Mutating a minibinder against an OsmC family peroxiredoxin

The target was an OsmC family peroxiredoxin from Bacteroidota, possibly one domain of the full protein.

Target sequence: MGTNPEELIGAAHAGCFSMQLSFLLNEAGFTADNIDTAASVNFLDGTIVSIELNLTATIPNIGDEKFQEIAMAAKAKCPISRLLNAEIILTAALV

Starting binder: SSFADFFDDNDDDFDLFAFAESLVEGLIAVLVVQNPDLSDEEIAKKAFDAIKDVLKDQFPDKVDKFEKHFKKFLKDFDFDKIKKFVKNS

This is the structural model for those sequences.
Amino acid sequence: MGTNPEELIGAAHAGCFSMQLSFLLNEAGFTADNIDTAASVNFLDGTIVSIELNLTATIPNIGDEKFQEIAMAAKAKCPISRLLNAEIILTAALV
Amino acid sequence: SSFADFFDDNDDDFDLFAFAESLVEGLIAVLVVQNPDLSDEEIAKKAFDAIKDVLKDQFPDKVDKFEKHFKKFLKDFDFDKIKKFVKNS
């Protein structure tokens, strides 16, 4: 368990997003060399206000347009995203 | 750490259940924060259903083992610990 609630929730969200992303990439015919997701949970007075997902990935043969499409789909489909009332902000970059 | 490392499968070294336990804890934390009036049983059911849906899509051959494992895991889960943890943030 993380040291505080926002770290626990952030680690779980980053993990679930990354799992969903890897699955969708594989369905589309891509295999990532690296997926690095960090989650920043904005937690105020016991409330989740927003979550920022910051993704960097190395994926051979993918173009940026397809990458952004798949990353946005992963954000929408991952289980924690679907339970959240809060805004989820995704920043995704190929490196 | 890279999510791709969870699927770097050296056969029996894949630890899907440990990952899923961590995800269930996060799901429970979200549910407690957003639904302070839900009972432990209601929270457990929602968390279990969310994980089961993911497993049906991505690991359909593991759903039965997962279901048995996580019914036991959630039965023994310390909801009071999570609720105190959330309150003390």
């Amino acid at each position: 368990m993380g040291t505080n609630p926002e770290e626990l929730i952030g680690a779980a969200h980053a993990g679930c997003f990354s799992m969903q992303l890897s699955f969708l990439l594989n369905e589309a015919g891509f295999t990532a060399d690296n997926i690095d997701t960090a989650a920043s949970v904005n937690f105020l007075d016991g409330t989740i206000v927003s979550i920022e997902l910051n993704l960097t990935a190395t994926i051979p043969n993918i173009g940026d347009e397809k990458f952004q499409e798949i990353a946005m789909a992963a954000k929408a489909k991952c289980p924690i995203s679907r339970l959240l009332n809060a805004e989820i902000i995704l920043t995704a970059a190929l490196v | 750490s890279s999510f791709a490392d969870f699927f770097d499968d050296n056969d029996d070294d894949f630890d899907l259940f440990a990952f899923a336990e961590s995800l269930v804890e996060g799901l429970i934390a979200v549910l407690v924060v957003q639904n302070p009036d839900l009972s432990d049983e209601e929270i457990a059911k929602k968390a279990f259903d969310a994980i089961k849906d993911v497993l049906k899509d991505q690991f359909p051959d593991k759903v039965d083992k997962f279901e048995k494992h996580f019914k036991k895991f959630l039965k023994d889960f310390d909801f009071d610990k999570i609720k105190k943890f959330v309150k003390n943030s």

The 89-residue binder laid its first helix, from Phe19 to Gln34, across a mostly hydrophobic target surface that included Ile9, Cys16, Met19, Ile80, Leu83 and Leu84. Its second helix reached target Met19, Phe23 and Pro79, and its fourth lay against the target's N-terminus. All structures and binding changes here were computed, and none was checked by experiment.

Each round mutated the template, meaning the best binder so far, and was compared with it.

Round 1. The mutation was proline in place of Leu23, a first-helix residue that packed on target Cys16 and Ile80. The variant was predicted to bind far worse, and no reliable complex emerged. Proline lacks a backbone NH, so it probably disrupted the helix as well as removing a hydrophobic contact.

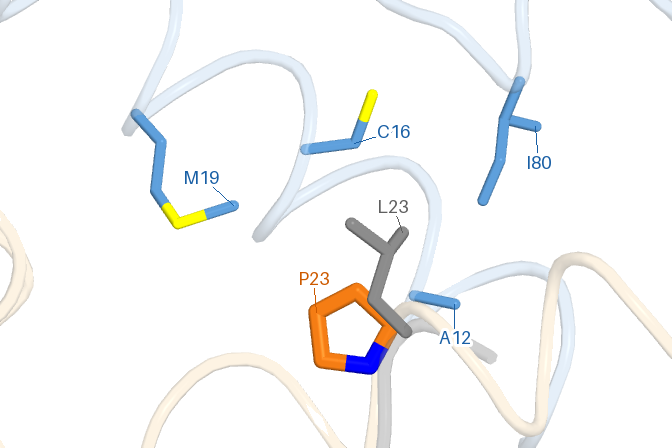
Proline in place of Leu23 near target Cys16 and Ile80, with the old side chain gray, the new one orange and target residues blue. Only one of the repeated predictions is pictured each time, with dashes for its possible hydrogen bonds; the text goes by what most predictions agree on, which may be fewer bonds.

Round 2. Alanine went in place of Val33, which lay against target Phe43 and Ile48, and leucine in place of Ile82, which touched target Met1. This form was predicted to grip less tightly. Ala33 kept the same partners, while Leu82 only grazed target Met1 and Leu8. Looser packing at either site could have been responsible.

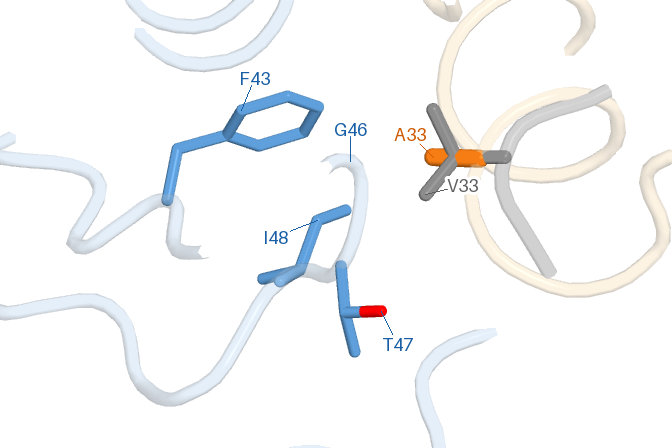
Alanine in place of Val33, beside target Phe43 and Ile48.

Round 3. Glycine went in place of Gln34, which hydrogen-bonded to the backbone of target Leu83 and Asn85 and packed on Leu84 and Asn85. The prediction was a far poorer binder than the template, with no dependable pose. Losing the side-chain amide likely removed a polar anchor, and glycine may also have loosened the helix.

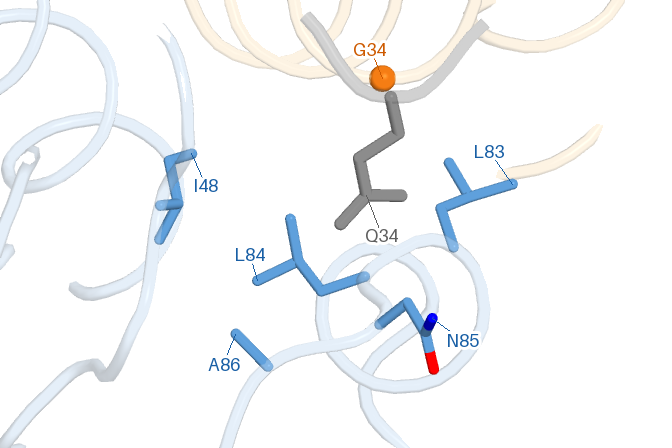
Glycine in place of Gln34, near target Leu83, Leu84 and Asn85.

Round 4. Threonine went in place of Ser2, an N-terminal strand residue with no steady target contact. The modelled result was essentially unaltered binding. Thr2 found no lasting partner either, as might be expected of a conservative swap there.

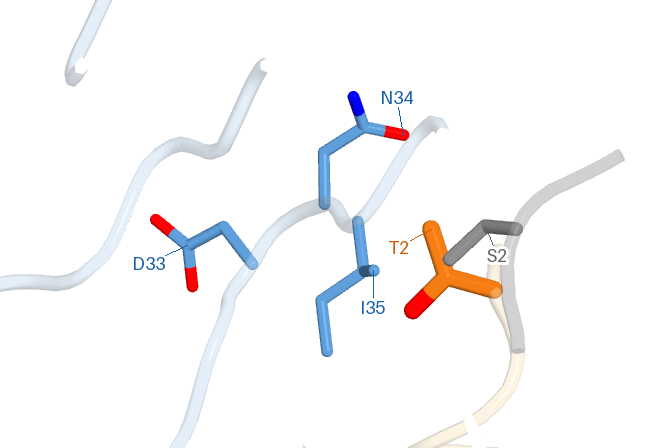
Threonine in place of Ser2, with target Asp33, Asn34 and Ile35.

Round 5. This round put tryptophan in place of Val30, aspartate in place of Gln58 and tyrosine in place of Phe85. Val30 had packed on target Ile9 and Leu84, Gln58 on target Phe23, and Phe85 on the target's N-terminal stretch. With these introduced, the binder became far weaker in the prediction and had no convincing pose. Crowding by the large tryptophan was plausible, but no mutation was tested alone.

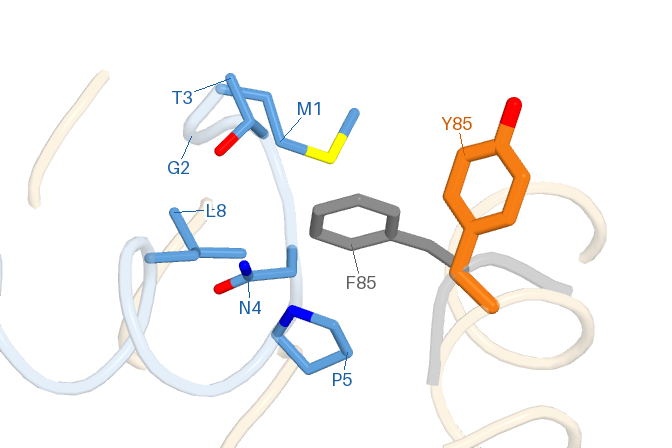
Tyrosine in place of Phe85, laid onto the earlier pose near target Met1, Thr3, Asn4, Pro5 and Leu8.

Round 6. Tryptophan went in place of Phe3, a strand residue without a steady target partner. According to the prediction, the variant bound worse than the template. Trp3 did pack on target Met19 and Ser22, so the contacts did not explain the loss.

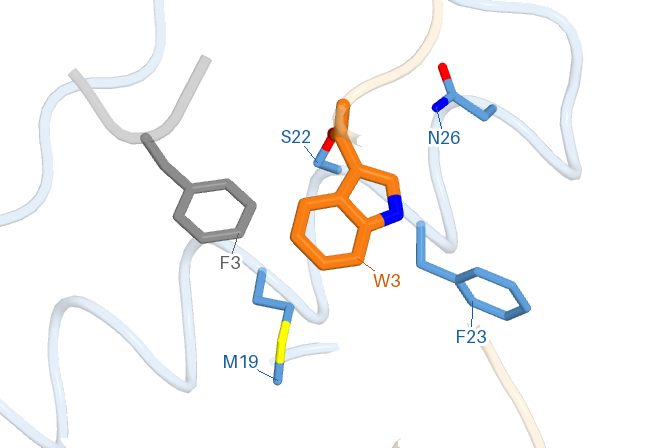
Tryptophan in place of Phe3 near target Met19 and Ser22, with the old binder laid onto the new pose.

Round 7. The mutations were aspartate in place of Ser2, arginine in place of Val30 and lysine in place of Val54. Ser2 had no steady contact, Val30 sat on target Ile9 and Leu84, and Val54 on target Met19 and Pro79. The variant was predicted to bind much worse and could not be placed with confidence. Burying charges where the valines had met greasy surface was a likely cause.

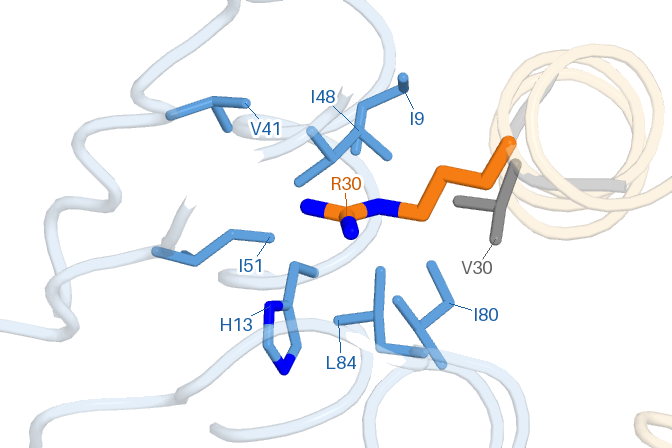
Arginine in place of Val30, laid onto the earlier pose among target Ile9, Ile48, Ile80 and Leu84.

Round 8. Leucine went in place of Phe3, tryptophan in place of Phe19 and proline in place of Leu27. Phe3 had no steady partner, Phe19 covered target Gly15 and Met19, and Leu27 met target Pro79, Ile80 and Leu83. This form's computed grip was far looser, with no trustworthy pose. Another proline in the main binding helix was the obvious suspect, though the other mutations may have contributed.

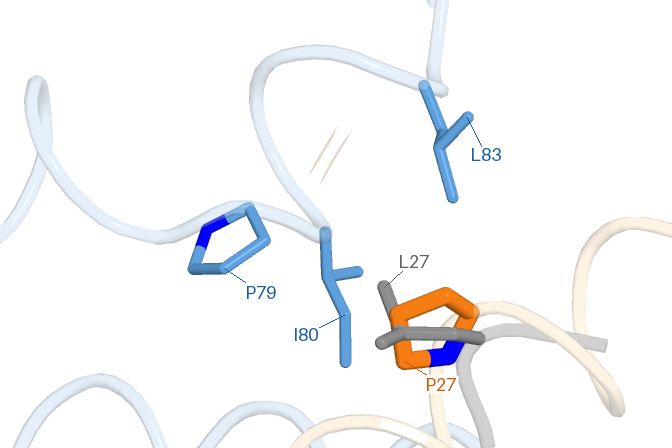
Proline in place of Leu27, near target Pro79, Ile80 and Leu83.

Round 9. Glutamine went in place of Asp57, a second-helix residue that only brushed target Phe23. This was predicted to make a better binder, and it became the template. Gln57 packed on that ring, probably because a longer, uncharged side chain suited an aromatic face better than a short carboxylate did.

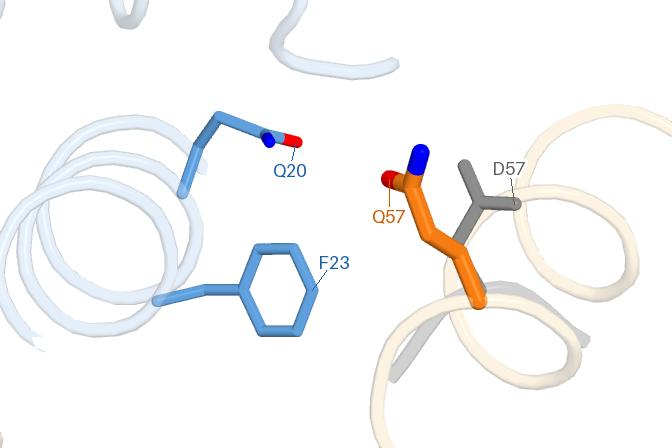
Glutamine in place of Asp57, beside target Gln20 and Phe23.

Round 10. This round put arginine in place of Ser1, arginine in place of Asp8 and alanine in place of Glu25. Ser1 had shared a backbone hydrogen bond with target Asp33, Asp8 had no steady contact, and Glu25 grazed target Leu8. Together they produced far weaker predicted binding and no reliable complex. Such light contacts did not account for so large a drop.

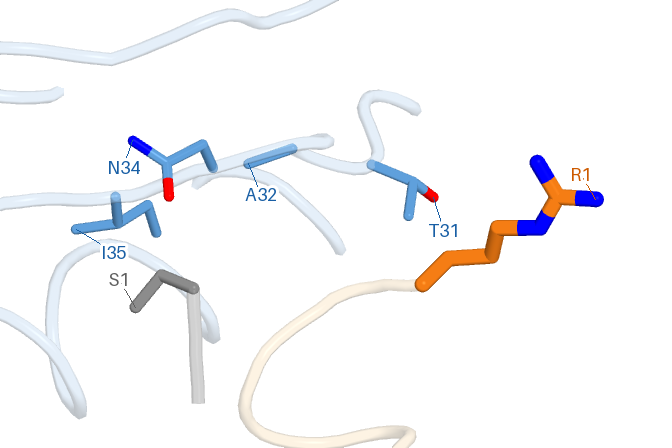
Arginine in place of Ser1, laid onto the earlier pose near target Thr31, Ala32, Asn34 and Ile35.

Round 11. Asparagine went in place of Phe19, leucine in place of Gln57 and aspartate in place of Phe85. The old residues had packed, respectively, on target Gly15 and Met19, on Phe23, and on Thr3, Asn4, Pro5 and Leu8. The modelled binder became neither clearly tighter nor weaker, so the template stayed. Asn19 and Leu57 had no steady contacts, Asp85 kept only target Pro5, and binder Val54 lost target Met19. New packing of binder Phe59 on target Phe23 and binder Val86 on target Pro5 may have compensated.

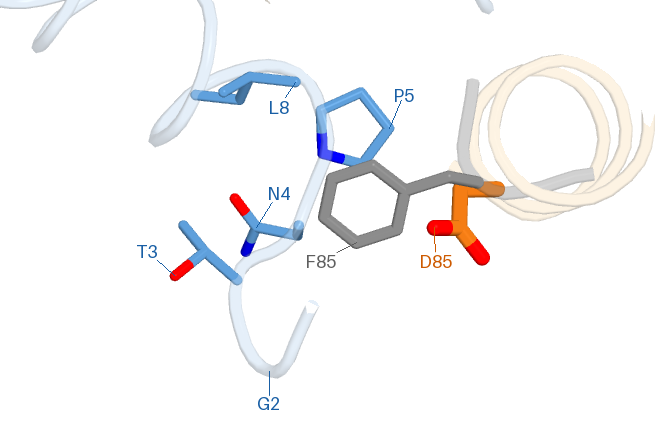
Aspartate in place of Phe85, near target Thr3, Asn4, Pro5 and Leu8.

Round 12. Phenylalanine went in place of Leu23, which sat on target Cys16 and Ile80, and isoleucine in place of Glu25, which skimmed target Leu8. By the prediction, the variant bound worse than the template. Phe23 kept the leucine's partners and Ile25 packed on target Leu8, but binder Leu27 lost target Pro79. The ring may have shifted the helix, though its effect was not isolated.

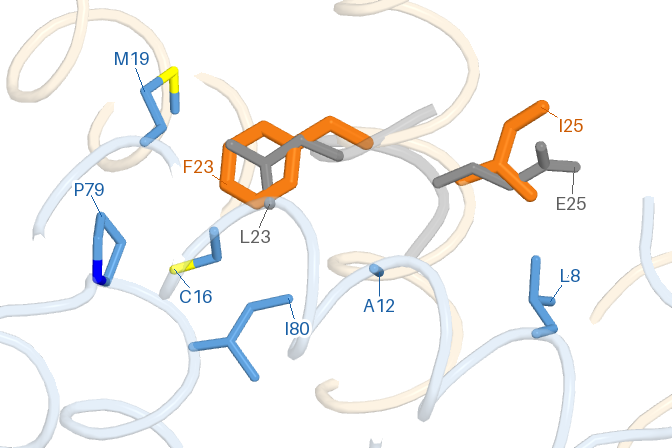
Phenylalanine in place of Leu23 and isoleucine in place of Glu25, with target Leu8, Cys16, Pro79 and Ile80.

Round 13. Leucine went in place of Asp5, a loop residue with no steady contact, and methionine in place of Leu27, which packed on target Pro79, Ile80 and Leu83. The variant was predicted to bind better, and both mutations were kept. Leu5 made no steady contact, and Met27 held target Ile80 and Leu83 without Pro79. Binder Val30 gained target Leu83, and binder Gln58 gained target Met19. Flexible methionine may have let the helices settle, although the credit belonged to the pair.

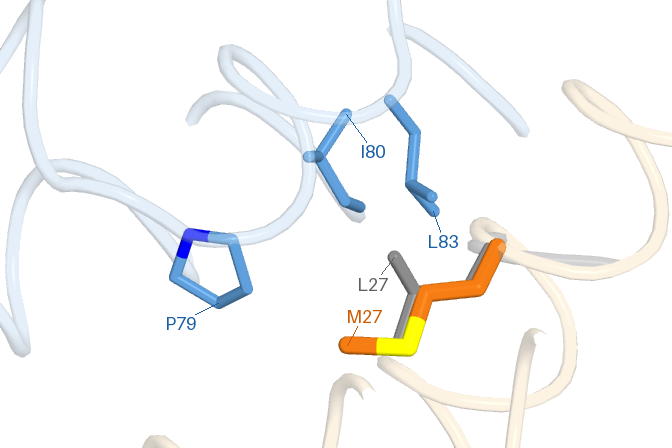
Methionine in place of Leu27, beside target Pro79, Ile80 and Leu83.

Round 14. Isoleucine went in place of Phe7, a loop residue without a lasting target contact. This form was expected to grip about as tightly, and it was not kept. Ile7 only brushed target Ser22, apparently too little to matter.

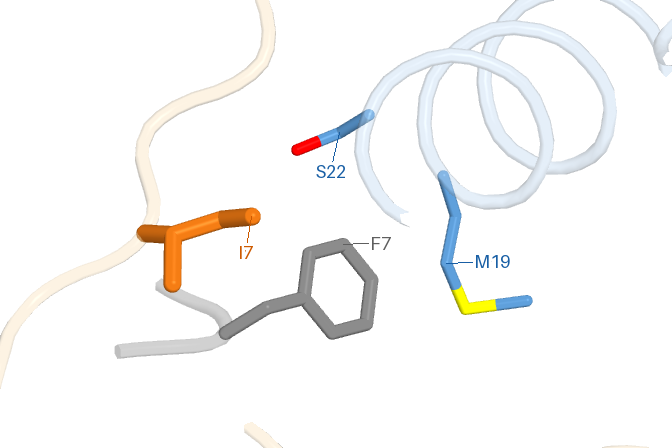
Isoleucine in place of Phe7, near target Met19 and Ser22.

Round 15. The mutations were methionine in place of Ser22, isoleucine in place of Val30 and leucine in place of Ala50. Ser22 had grazed target Ala12, Val30 packed on target Ile9, Leu83 and Leu84, and Ala50 had no steady contact. The set was predicted to give a better binder and became the template. Met22 packed on target Ala11, Ile30 kept the valine's partners, and Leu50 reached target Leu83. Modestly larger nonpolar side chains probably filled spare room, with each one's share unknown.

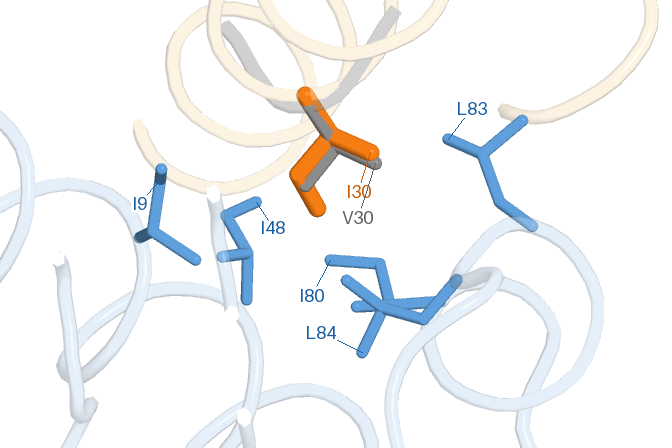
Isoleucine in place of Val30, among target Ile9, Leu83 and Leu84.

Round 16. Valine went in place of Asp8 and glutamate in place of Asp53, neither of which had a steady target contact. The computed result was roughly unaltered binding, and the template stayed. Val8 found no partner, while Glu53 formed a salt bridge with target Arg82. Such pairs often add little when water competes for both charges.

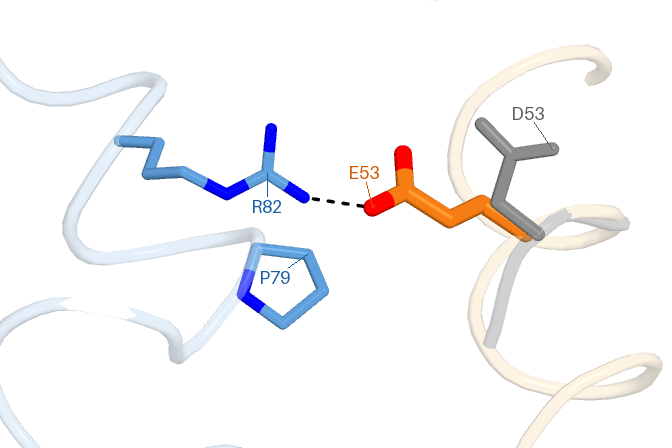
Glutamate in place of Asp53, near target Pro79 and Arg82.

Round 17. Phenylalanine went in place of Val54, isoleucine in place of Gln58 and phenylalanine in place of His69. Val54 had touched target Met19 and Pro79, Gln58 target Met19 and Phe23, and His69 nothing steadily. Predicted binding became neither appreciably tighter nor weaker, and the mutations were dropped. Phe54 added target Cys16 and Gln20, Ile58 kept only target Phe23, and Phe69 made no steady contact. Binder Leu5 gained target Met19, binder Leu5 and Phe7 hydrogen-bonded to target Asn34 and Asp33 respectively, and binder Phe85 lost target Leu8. Gains and losses may have cancelled.

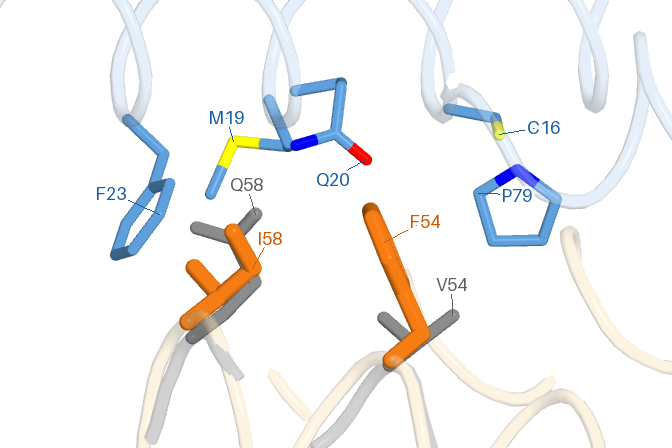
Phenylalanine in place of Val54 and isoleucine in place of Gln58, with target Cys16, Met19, Gln20, Phe23 and Pro79.

The best design was the round 15 template, carrying Leu5, Met22, Met27, Ile30, Leu50 and Gln57. It was predicted to bind far better than the start, with a confidently modelled interface.

Final binder: SSFALFFDDNDDDFDLFAFAEMLVEGMIAILVVQNPDLSDEEIAKKAFDLIKDVLKQQFPDKVDKFEKHFKKFLKDFDFDKIKKFVKNS

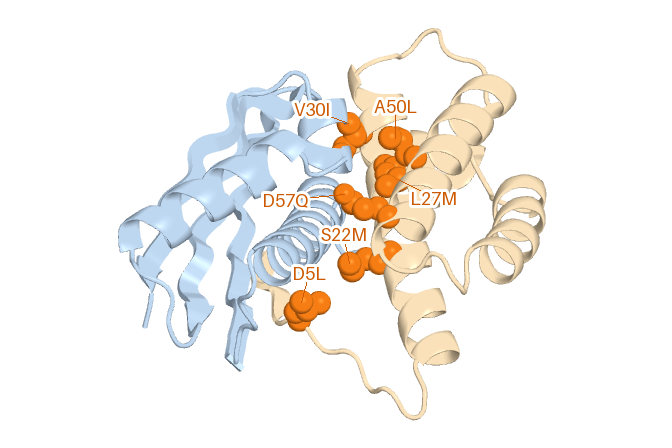
The final complex, with the target pale blue, the binder pale orange and side chains that differ from the start as orange spheres.

In the final model, binder Ser1, Phe3 and Leu5 paired backbone to backbone with target Ala39, Thr37 and Ile35. That segment had sat differently in other models, so its placement deserved caution.

Overall, the predictions favored an unbroken first helix with medium-sized hydrophobic side chains: leucine at binder position 23 against target Cys16, methionine at 27 on target Ile80 and Leu83, and isoleucine at 30 on target Ile9, Leu83 and Leu84. The best design also had methionine at 22, valine at 33 and leucine at 50, though none was tested alone. Glutamine was favored at 34, to hydrogen-bond to the target backbone, and over aspartate at 57, to lie on target Phe23. Binder Phe19 and Phe85 appeared more replaceable, at least in combination.

The predictions argued against proline in the first helix, glycine at 34 and tryptophan at 3. With less certainty, they disfavored aromatic bulk at 23 or 30 and positive charge at 30 or 54. An added contact or salt bridge did not in itself mean better predicted binding.